# Nanobody substitutions against a Rhodobacterales XRE family regulator

The target was an XRE family transcriptional regulator from Rhodobacterales, possibly a single domain of it.

Target sequence: MNETLYPALGMAVRKHREQLGLSQSALGSRVNMARTTITNIEAGGQNIMMHQFVELANALRVKPVELLEEIGDLQAPESAEEQDPAMESLLMKLTKPIKAPKA

Starting nanobody (numbered sequentially, not by an antibody scheme): EVQLVESGGGLVQAGGSLRLSCAASGSYTLGYFVRWYRQAPGKQRELVASIIGDGSTKYVDSVKGRFTISRDNAENTLYLQMNSLKPEDTAVYYCWDFNFRRGGRYYWGQGTQVTVSS

The two are predicted to dock like this:
């Protein structure tokens, strides 16, 4: 399981940029970032600072708290009701247990 | 290794109050974006409340006016004040922390049980 929010951030940035009709270059100009940096952010491959996050949110016309909530929601797993307890038990017997955070 | 530890859960009568706390192990400082979630048996884990570094907060509608999220940076602790508790608030409560400084990593707590009897 990926324990970072950068993939979710990238998806959210791309979604909002496209909804505004902005190119990656246009978004970059608004936040003083190169187009290639925007490309890397959208691909989930760019670490960013807190102030860069705020500037991105403002340029996308989304409140920073709402953008954070959106990316946090993309990482939240579904209920345990999706899991088959019998299959889960079988997998643990066949492999060493790995306590991945599902909830 | 970062561990988030919740406390303050327990059994309480409907209409009562509890204060949950979440602290990080060692020298880890809670991040910019912190949340409380809860999960009742057989249900999805759901967001309860969020707080970010500028103090902005968000609550799910079912707890607005009853629950208050807060943080104390000097104590490095996240709180959830839960008032006017109802049986439907019965759940395991988890803290969740996101930190830009740790490469954009997030962490879950182990959870604390809250049981509200009618």
């Amino acid at each position: 399981m990926n324990e970072t929010l950068y993939p979710a951030l990238g998806m959210a940035v791309r979604k909002h940029r496209e909804q505004l009709g902005l190119s990656q270059s246009a978004l970059g100009s608004r936040v003083n970032m190169a187009r290639t940096t925007i490309t890397n952010i959208e691909a989930g491959g760019q670490n960013i600072m807190m102030h860069q996050f705020v500037e991105l949110a403002n340029a996308l016309r989304v409140k920073p708290v709402e953008l954070l909530e959106e990316i946090g929601d993309l990482q939240a797993p579904e209920s345990a009701e999706e899991q088959d307890p019998a299959m889960e038990s079988l997998l643990m017997k066949l492999t060493k247990p790995i306590k991945a955070p599902k909830a | 290794e970062v561990q988030l530890v919740e406390s303050g859960g327990g059994l309480v009568q409907a209409g009562g109050s509890l204060r949950l706390s979440c602290a990080a192990s060692g020298s880890y400082t809670l991040g910019y974006f912190v949340r409380w979630y809860r999960q009742a048996p057989g249900k999805q884990r759901e967001l309860v409340a969020s707080i970010i570094g500028d103090g902005s907060t968000k609550y799910v509608d079912s707890v607005k006016g009853r629950f208050t999220i807060s943080r104390d940076n000097a104590e490095n602790t996240l709180y959830l004040q839960m008032n006017s508790l109802k049986p439907e608030d019965t759940a395991v409560y988890y803290c969740w922390d996101f930190n830009f400084r740790r490469g954009g990593r997030y962490y879950w707590g182990q959870g604390t049980q809250v049981t509200v009897s009618s």

All structures and binding outcomes described here were predicted computationally, not measured.

## 1. Y32E+F98M

With Y32E+F98M introduced, the binder's predicted affinity for the target rose. The starting nanobody had no reliable placement, whereas the mutant settled with Met98 of CDR3 against target Leu5, a natural hydrophobic pairing. Glu32 in CDR1 made no lasting contact, and neither substitution could be credited alone. This mutant became the incumbent, the best design so far and the base for further changes.

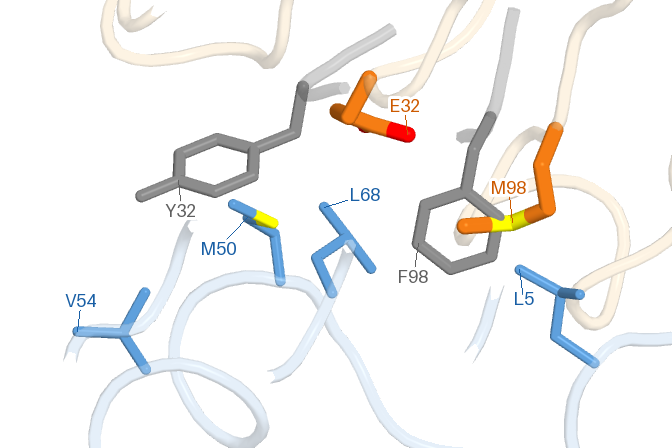
Y32E+F98M near target Leu5, Met50 and Leu68, with old side chains in gray, new ones in orange and target residues in blue. These views use one predicted model apiece and draw its polar contacts as dashes; the text counts only contacts that most of the models share.

## 2. S56F

It seemed that S56F left predicted affinity higher. In CDR2, Ser56 had only grazed target Val65, while the phenyl ring rested against it. The binder also shifted, bringing its Ile52 onto target Glu69 and its Lys58 into a salt bridge with target Asp73. The gain may have come from that repositioning as much as from the ring. Phe56 was carried forward.

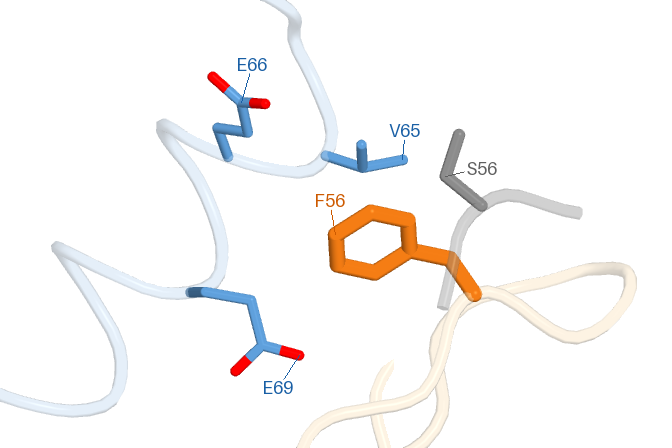
S56F beside target Val65, Glu66 and Glu69.

## 3. F100T+G103R

The model suggested that F100T+G103R left affinity far lower than before, with no dependable binding pose. In CDR3, Phe100 had lain against target Met50, Phe53 and Leu68, and Gly103 had formed a backbone hydrogen bond to target Tyr6. Threonine was probably too small and polar for that hydrophobic patch, and arginine may have crowded the loop. Both were discarded.

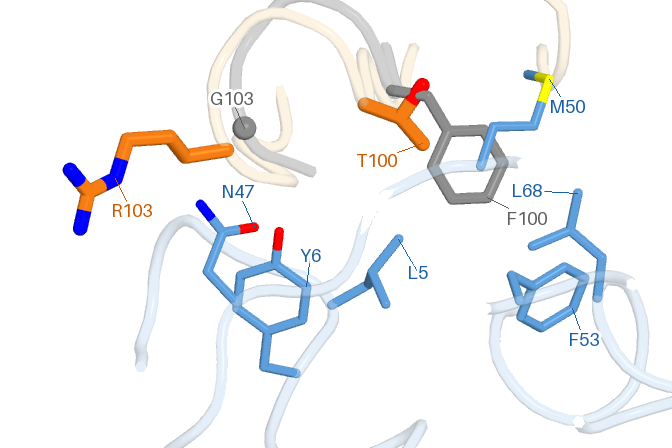
F100T+G103R with target Tyr6, Met50, Phe53 and Leu68.

## 4. D54A+M98F

D54A+M98F, when placed in the incumbent, shifted predicted binding favorably. Position 54 in CDR2 made no persistent contact as either residue, and the restored Phe98 leaned on target Leu5 as methionine had. Elsewhere, binder Glu32 reached target Met50, and binder Gly104 gained a backbone hydrogen bond to target Tyr6. The rigid ring may have seated CDR3 better, or removing a charge may have helped near this acidic target. The mutant became the incumbent.

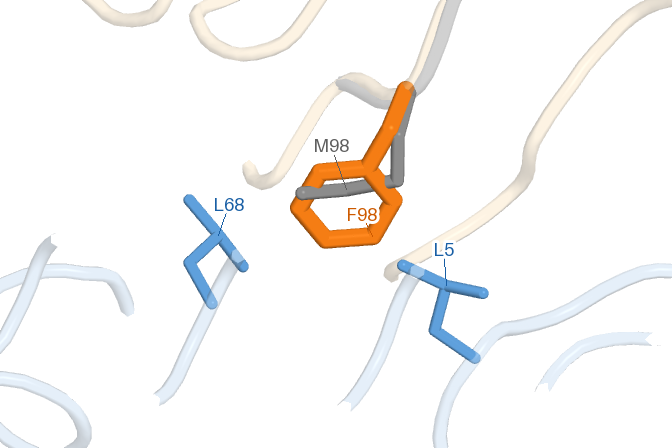
M98F beside target Leu5 and Leu68.

## 5. F56S

With F56S introduced, predicted affinity held about steady. Serine now kept the contact with target Val65, while in the framework Tyr37 picked up target Ala76 and Arg45 lost target Pro77. The ring that had helped earlier was apparently dispensable in this background, perhaps because other contacts now held the pose. The incumbent kept Phe56.

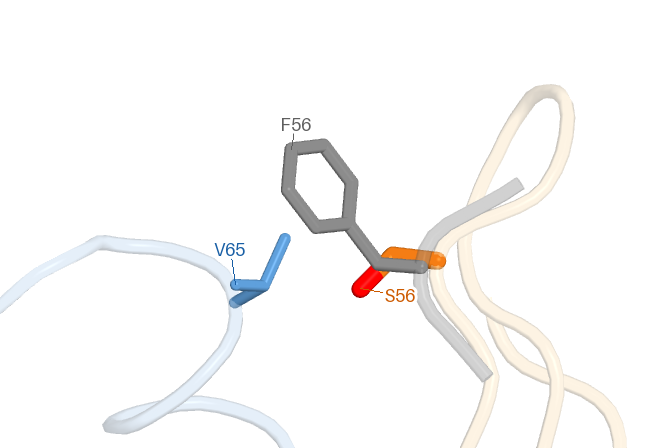
F56S beside target Val65.

## 6. F100E

It appeared that F100E left predicted affinity much lower, and the binder could no longer be placed reliably. This single substitution isolated position 100. It replaced the ring covering target Met50, Phe53 and Leu68 with a carboxylate, which would presumably be costly to bury among nonpolar side chains. The incumbent stood.

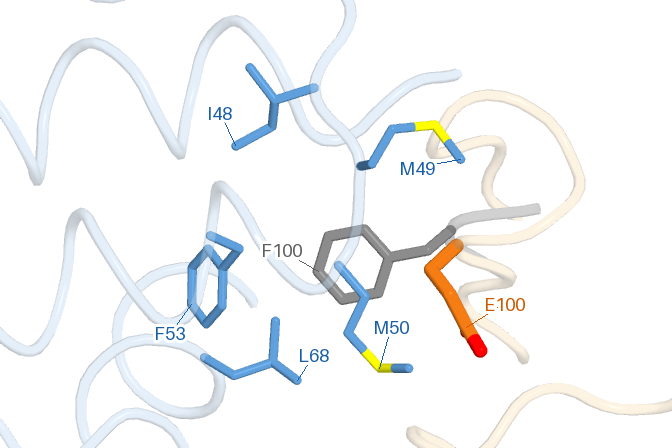
F100E with target Met50, Phe53 and Leu68.

## 7. I52V+F56S

The model suggested that I52V+F56S left affinity roughly where it was. Val52 touched target Val65, Leu68 and Glu69 just as isoleucine had, and Ser56 still met target Val65. Since F56S alone had been neutral, valine also seemed tolerated, plausibly because it retained isoleucine's β-branched shape. Neither substitution was adopted.

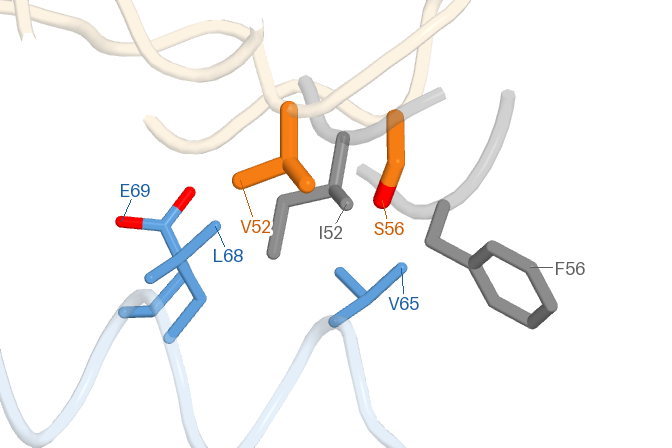
I52V+F56S against target Val65, Leu68 and Glu69.

## 8. F100M+R101K

F100M+R101K, when made in the incumbent, shifted predicted binding unfavorably. Met100 still reached target Met50 and Phe53 but lost Leu68, which binder Phe98 took up. Position 101 in CDR3 had no stable contact as arginine or lysine. A flexible thioether probably filled the patch less well than a ring, although a cost from Lys101 could not be excluded. The pair was dropped.

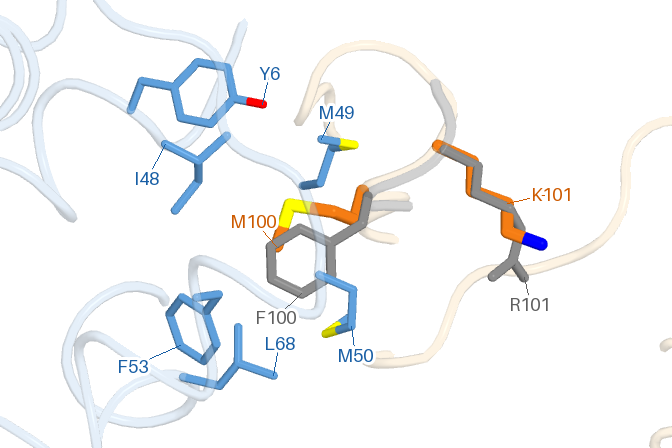
F100M+R101K near target Met50, Phe53 and Leu68.

## 9. I52L+F98Y

With I52L+F98Y introduced, predicted affinity fell sharply and no convincing pose remained. Binder Ile52 had sat against target Val65, Leu68 and Glu69, and binder Phe98 against target Leu5. Leucine moved the branch point outward, while tyrosine added a hydroxyl at a nonpolar contact. Either could have spoiled a close fit, and neither was kept.

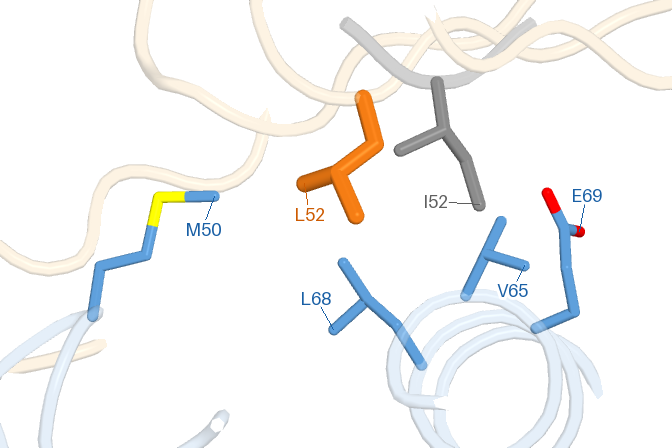
I52L with target Val65, Leu68 and Glu69.

## 10. R101K+Y106Q

It seemed that R101K+Y106Q left predicted affinity lower. Gln106 in CDR3 preserved the backbone pairing with target Glu3 and a hydrogen bond to target Gln75, but lost the tyrosine's packing against target Glu3, Thr4, Leu5 and Gln75. Binder Phe98 gained target Leu68, and Lys101 again had no lasting partner. The missing ring was the likelier cause, though Lys101 was not tested alone. The incumbent was retained.

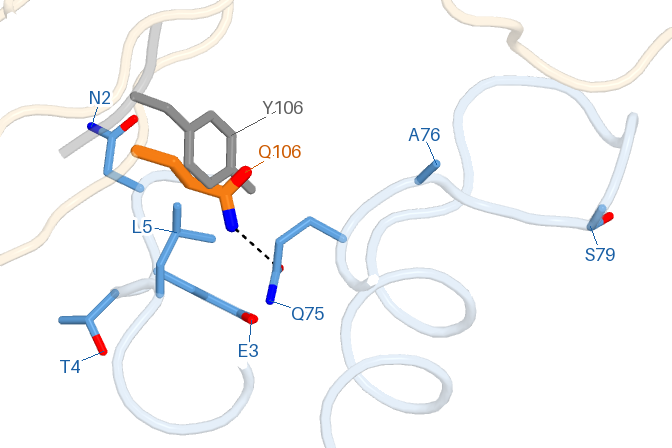
Y106Q among target Glu3, Thr4, Leu5 and Gln75.

## 11. S50N+R105N

The model suggested that S50N+R105N left affinity far below the incumbent's. Ser50 in CDR2 had hydrogen-bonded to target Glu69, which the larger asparagine only brushed. Binder Arg35 lost its salt bridge to Glu69, and binder Lys58 switched its own from target Asp73 to Glu69.

In CDR3, Asn105 lay against target Asn2, where arginine had skimmed Glu3 and Thr4, and Phe98 gained target Leu68. Disruption of the polar network probably outweighed these new contacts. Both substitutions were discarded.

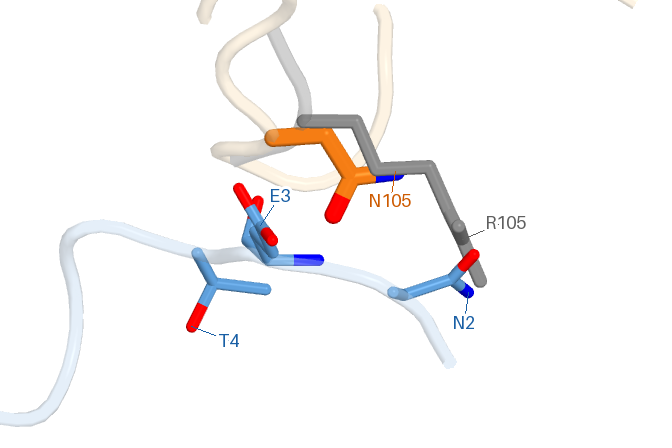
R105N near target Asn2, Glu3 and Thr4.

## 12. F100Y+Y106V

F100Y+Y106V, when placed in the incumbent, shifted predicted binding very unfavorably. Tyr100 kept target Met50 and Phe53 but traded Leu68 for Ile48. Val106 retained the backbone bond to target Glu3 and some packing, but lost target Thr4 and the hydrogen bond to Gln75.

The binder moved: its Tyr37 met target Ala76 and its Trp96 met target Gly72 and Gln75, while its Glu32 and Arg45 left target Met50 and Pro77. The new contacts apparently could not compensate for altering both aromatic positions, and the mutant was set aside.

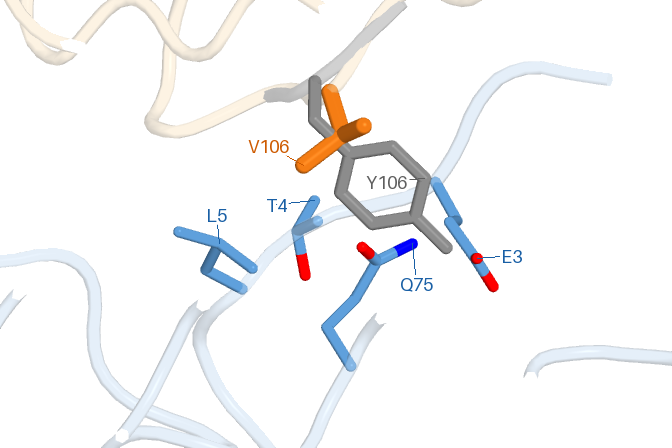
Y106V with target Glu3, Thr4, Leu5 and Gln75.

## 13. F33E+Y106F

With F33E+Y106F introduced, predicted affinity dropped steeply and the pose became uncertain. Phe33 in CDR1 had covered target Leu68, Glu69 and Gly72, so glutamate would have removed hydrophobic packing and set a negative charge beside an acidic residue. Phe106 lacked the hydroxyl for hydrogen bonding to target Gln75. Both may have contributed, and the incumbent stood.

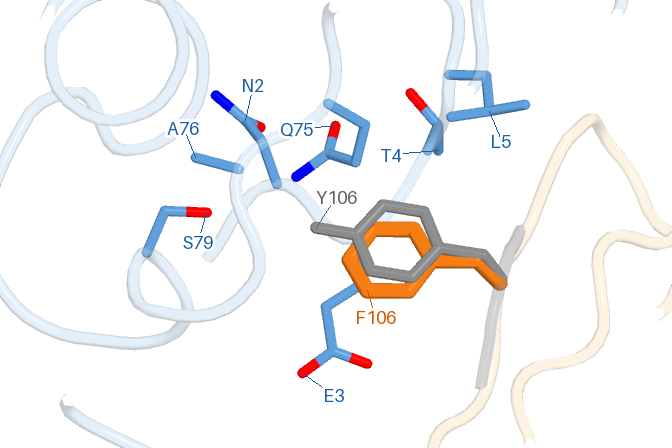
Y106F with target Glu3, Thr4, Leu5 and Gln75.

## 14. F56L+F98W

It appeared that F56L+F98W left predicted affinity far lower. Leu56 maintained contact with target Val65, and Trp98 spanned target Leu5 and Leu68. Binder Trp96 gained a hydrogen bond to target Gln75, but binder Gly104 lost its bond to target Tyr6. The contacts alone hardly explained so large a drop, though the bulky indole may have displaced CDR3. Neither change was kept.

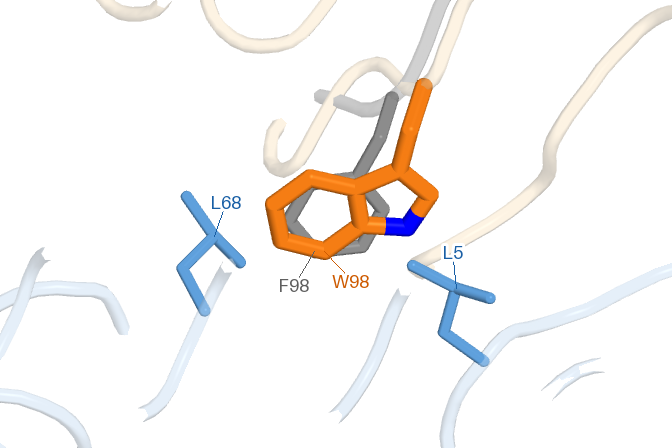
F98W beside target Leu5 and Leu68.

## 15. F98L+G104Y

The model suggested that F98L+G104Y left affinity much lower than before. Leu98 still touched target Leu5. Tyr104 kept the backbone pairing with Leu5, but packed against target Tyr6 instead of hydrogen-bonding to it. The pose changed, separating binder Glu32, Arg45 and Trp96 from target Met50, Pro77 and Leu5, respectively. A large side chain in place of glycine may have pushed the loop aside, though Leu98 could share the blame. The pair was dropped.

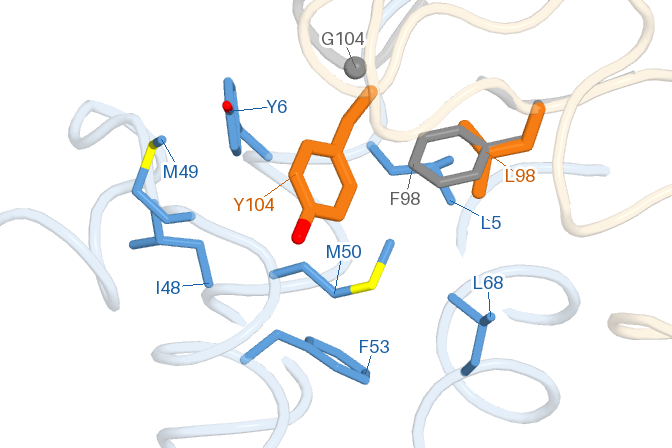
F98L+G104Y near target Leu5, Tyr6 and Leu68.

## 16. F98Q+Y106F

F98Q+Y106F, when made in the incumbent, shifted predicted binding strongly for the worse. Gln98 stayed on target Leu5 and hydrogen-bonded to target Gln75, while Phe106 lost both its Gln75 hydrogen bond and its Leu5 contact. The binder repositioned, its Phe100 reaching Leu5 as its Arg45, Trp96 and Gly104 lost target Pro77, Leu5 and Tyr6, respectively. Poorer hydrophobic cover of Leu5 was a plausible cause. The incumbent was unchanged.

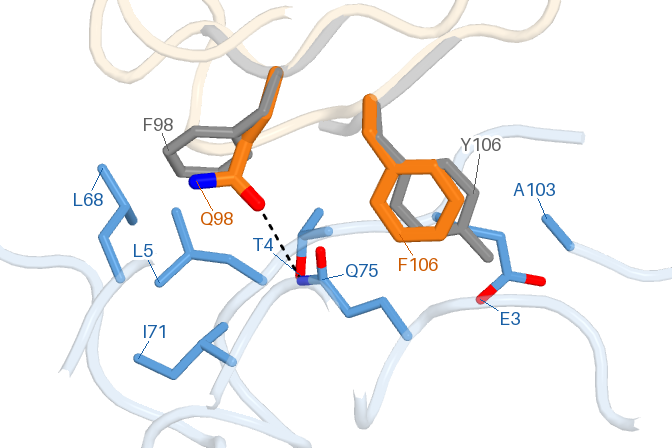
F98Q+Y106F around target Glu3, Leu5 and Gln75.

## 17. I52Y+R101I

With I52Y+R101I introduced, predicted affinity fell heavily, leaving no trustworthy pose. Tyrosine was probably too large for the space Ile52 had occupied against target Val65, Leu68 and Glu69. Binder Arg101 had no regular target partner, but isoleucine there could have altered the CDR3 conformation. Neither was adopted.

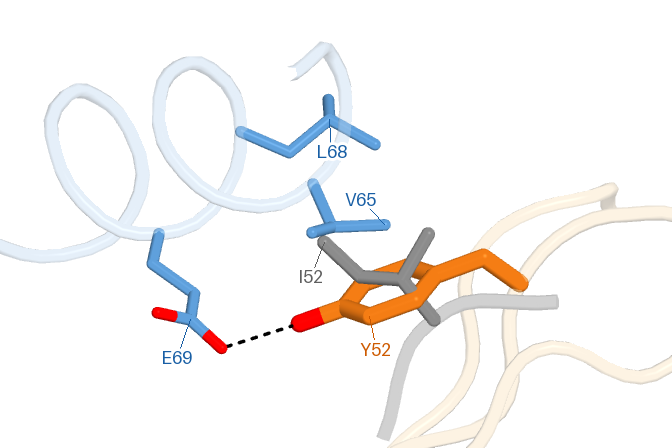
I52Y with target Val65, Leu68 and Glu69.

## The best design and what the predictions favored

Mutant 4 was best overall, differing from the start by Y32E+D54A+S56F. Its predicted binding was far better than the starting nanobody's, although confidence in the interface was only moderate.

Final sequence: EVQLVESGGGLVQAGGSLRLSCAASGSYTLGEFVRWYRQAPGKQRELVASIIGAGFTKYVDSVKGRFTISRDNAENTLYLQMNSLKPEDTAVYYCWDFNFRRGGRYYWGQGTQVTVSS

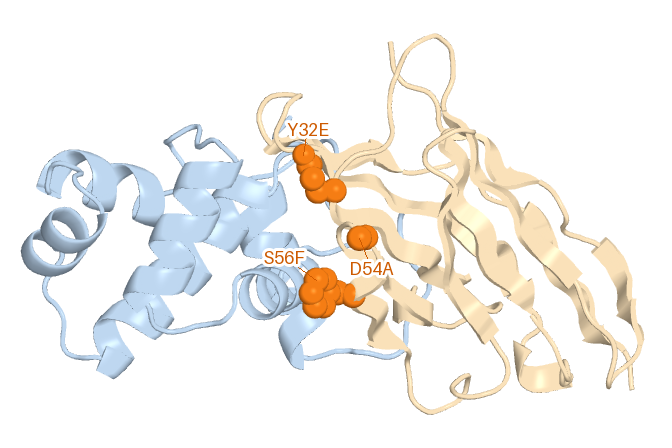
The final complex, with the target in pale blue, the binder in pale orange and side chains that differ from the start as orange spheres.

The predictions favored an aromatic CDR3: Phe100 on target Met50, Phe53 and Leu68, Trp96 and Phe98 on target Leu5, and Tyr106 along target Glu3 to Leu5 with a hydrogen bond to Gln75. Binder Gly103 and Gly104 supplied backbone bonds to target Leu5 and Tyr6.

Along the target helix from Val65 to Asp73, the model preferred Phe33 and a compact β-branched residue at binder position 52. Binder Arg35, Ser50 and Lys58 complemented the acidic Glu69 and Asp73 with positive charge and a small hydrogen-bond donor. Position 56 accepted phenylalanine or serine once the rest was in place, and framework Arg45 and Trp108 rested on target Pro77.

The clearest thing to avoid was a negative charge at binder position 100. Evidence from paired substitutions, and so less certain, also argued against other replacements of Phe100 or Tyr106, an acid at 33, asparagine at 50, leucine or tyrosine at 52, extra bulk or polarity at 98, and large side chains in place of Gly103 or Gly104.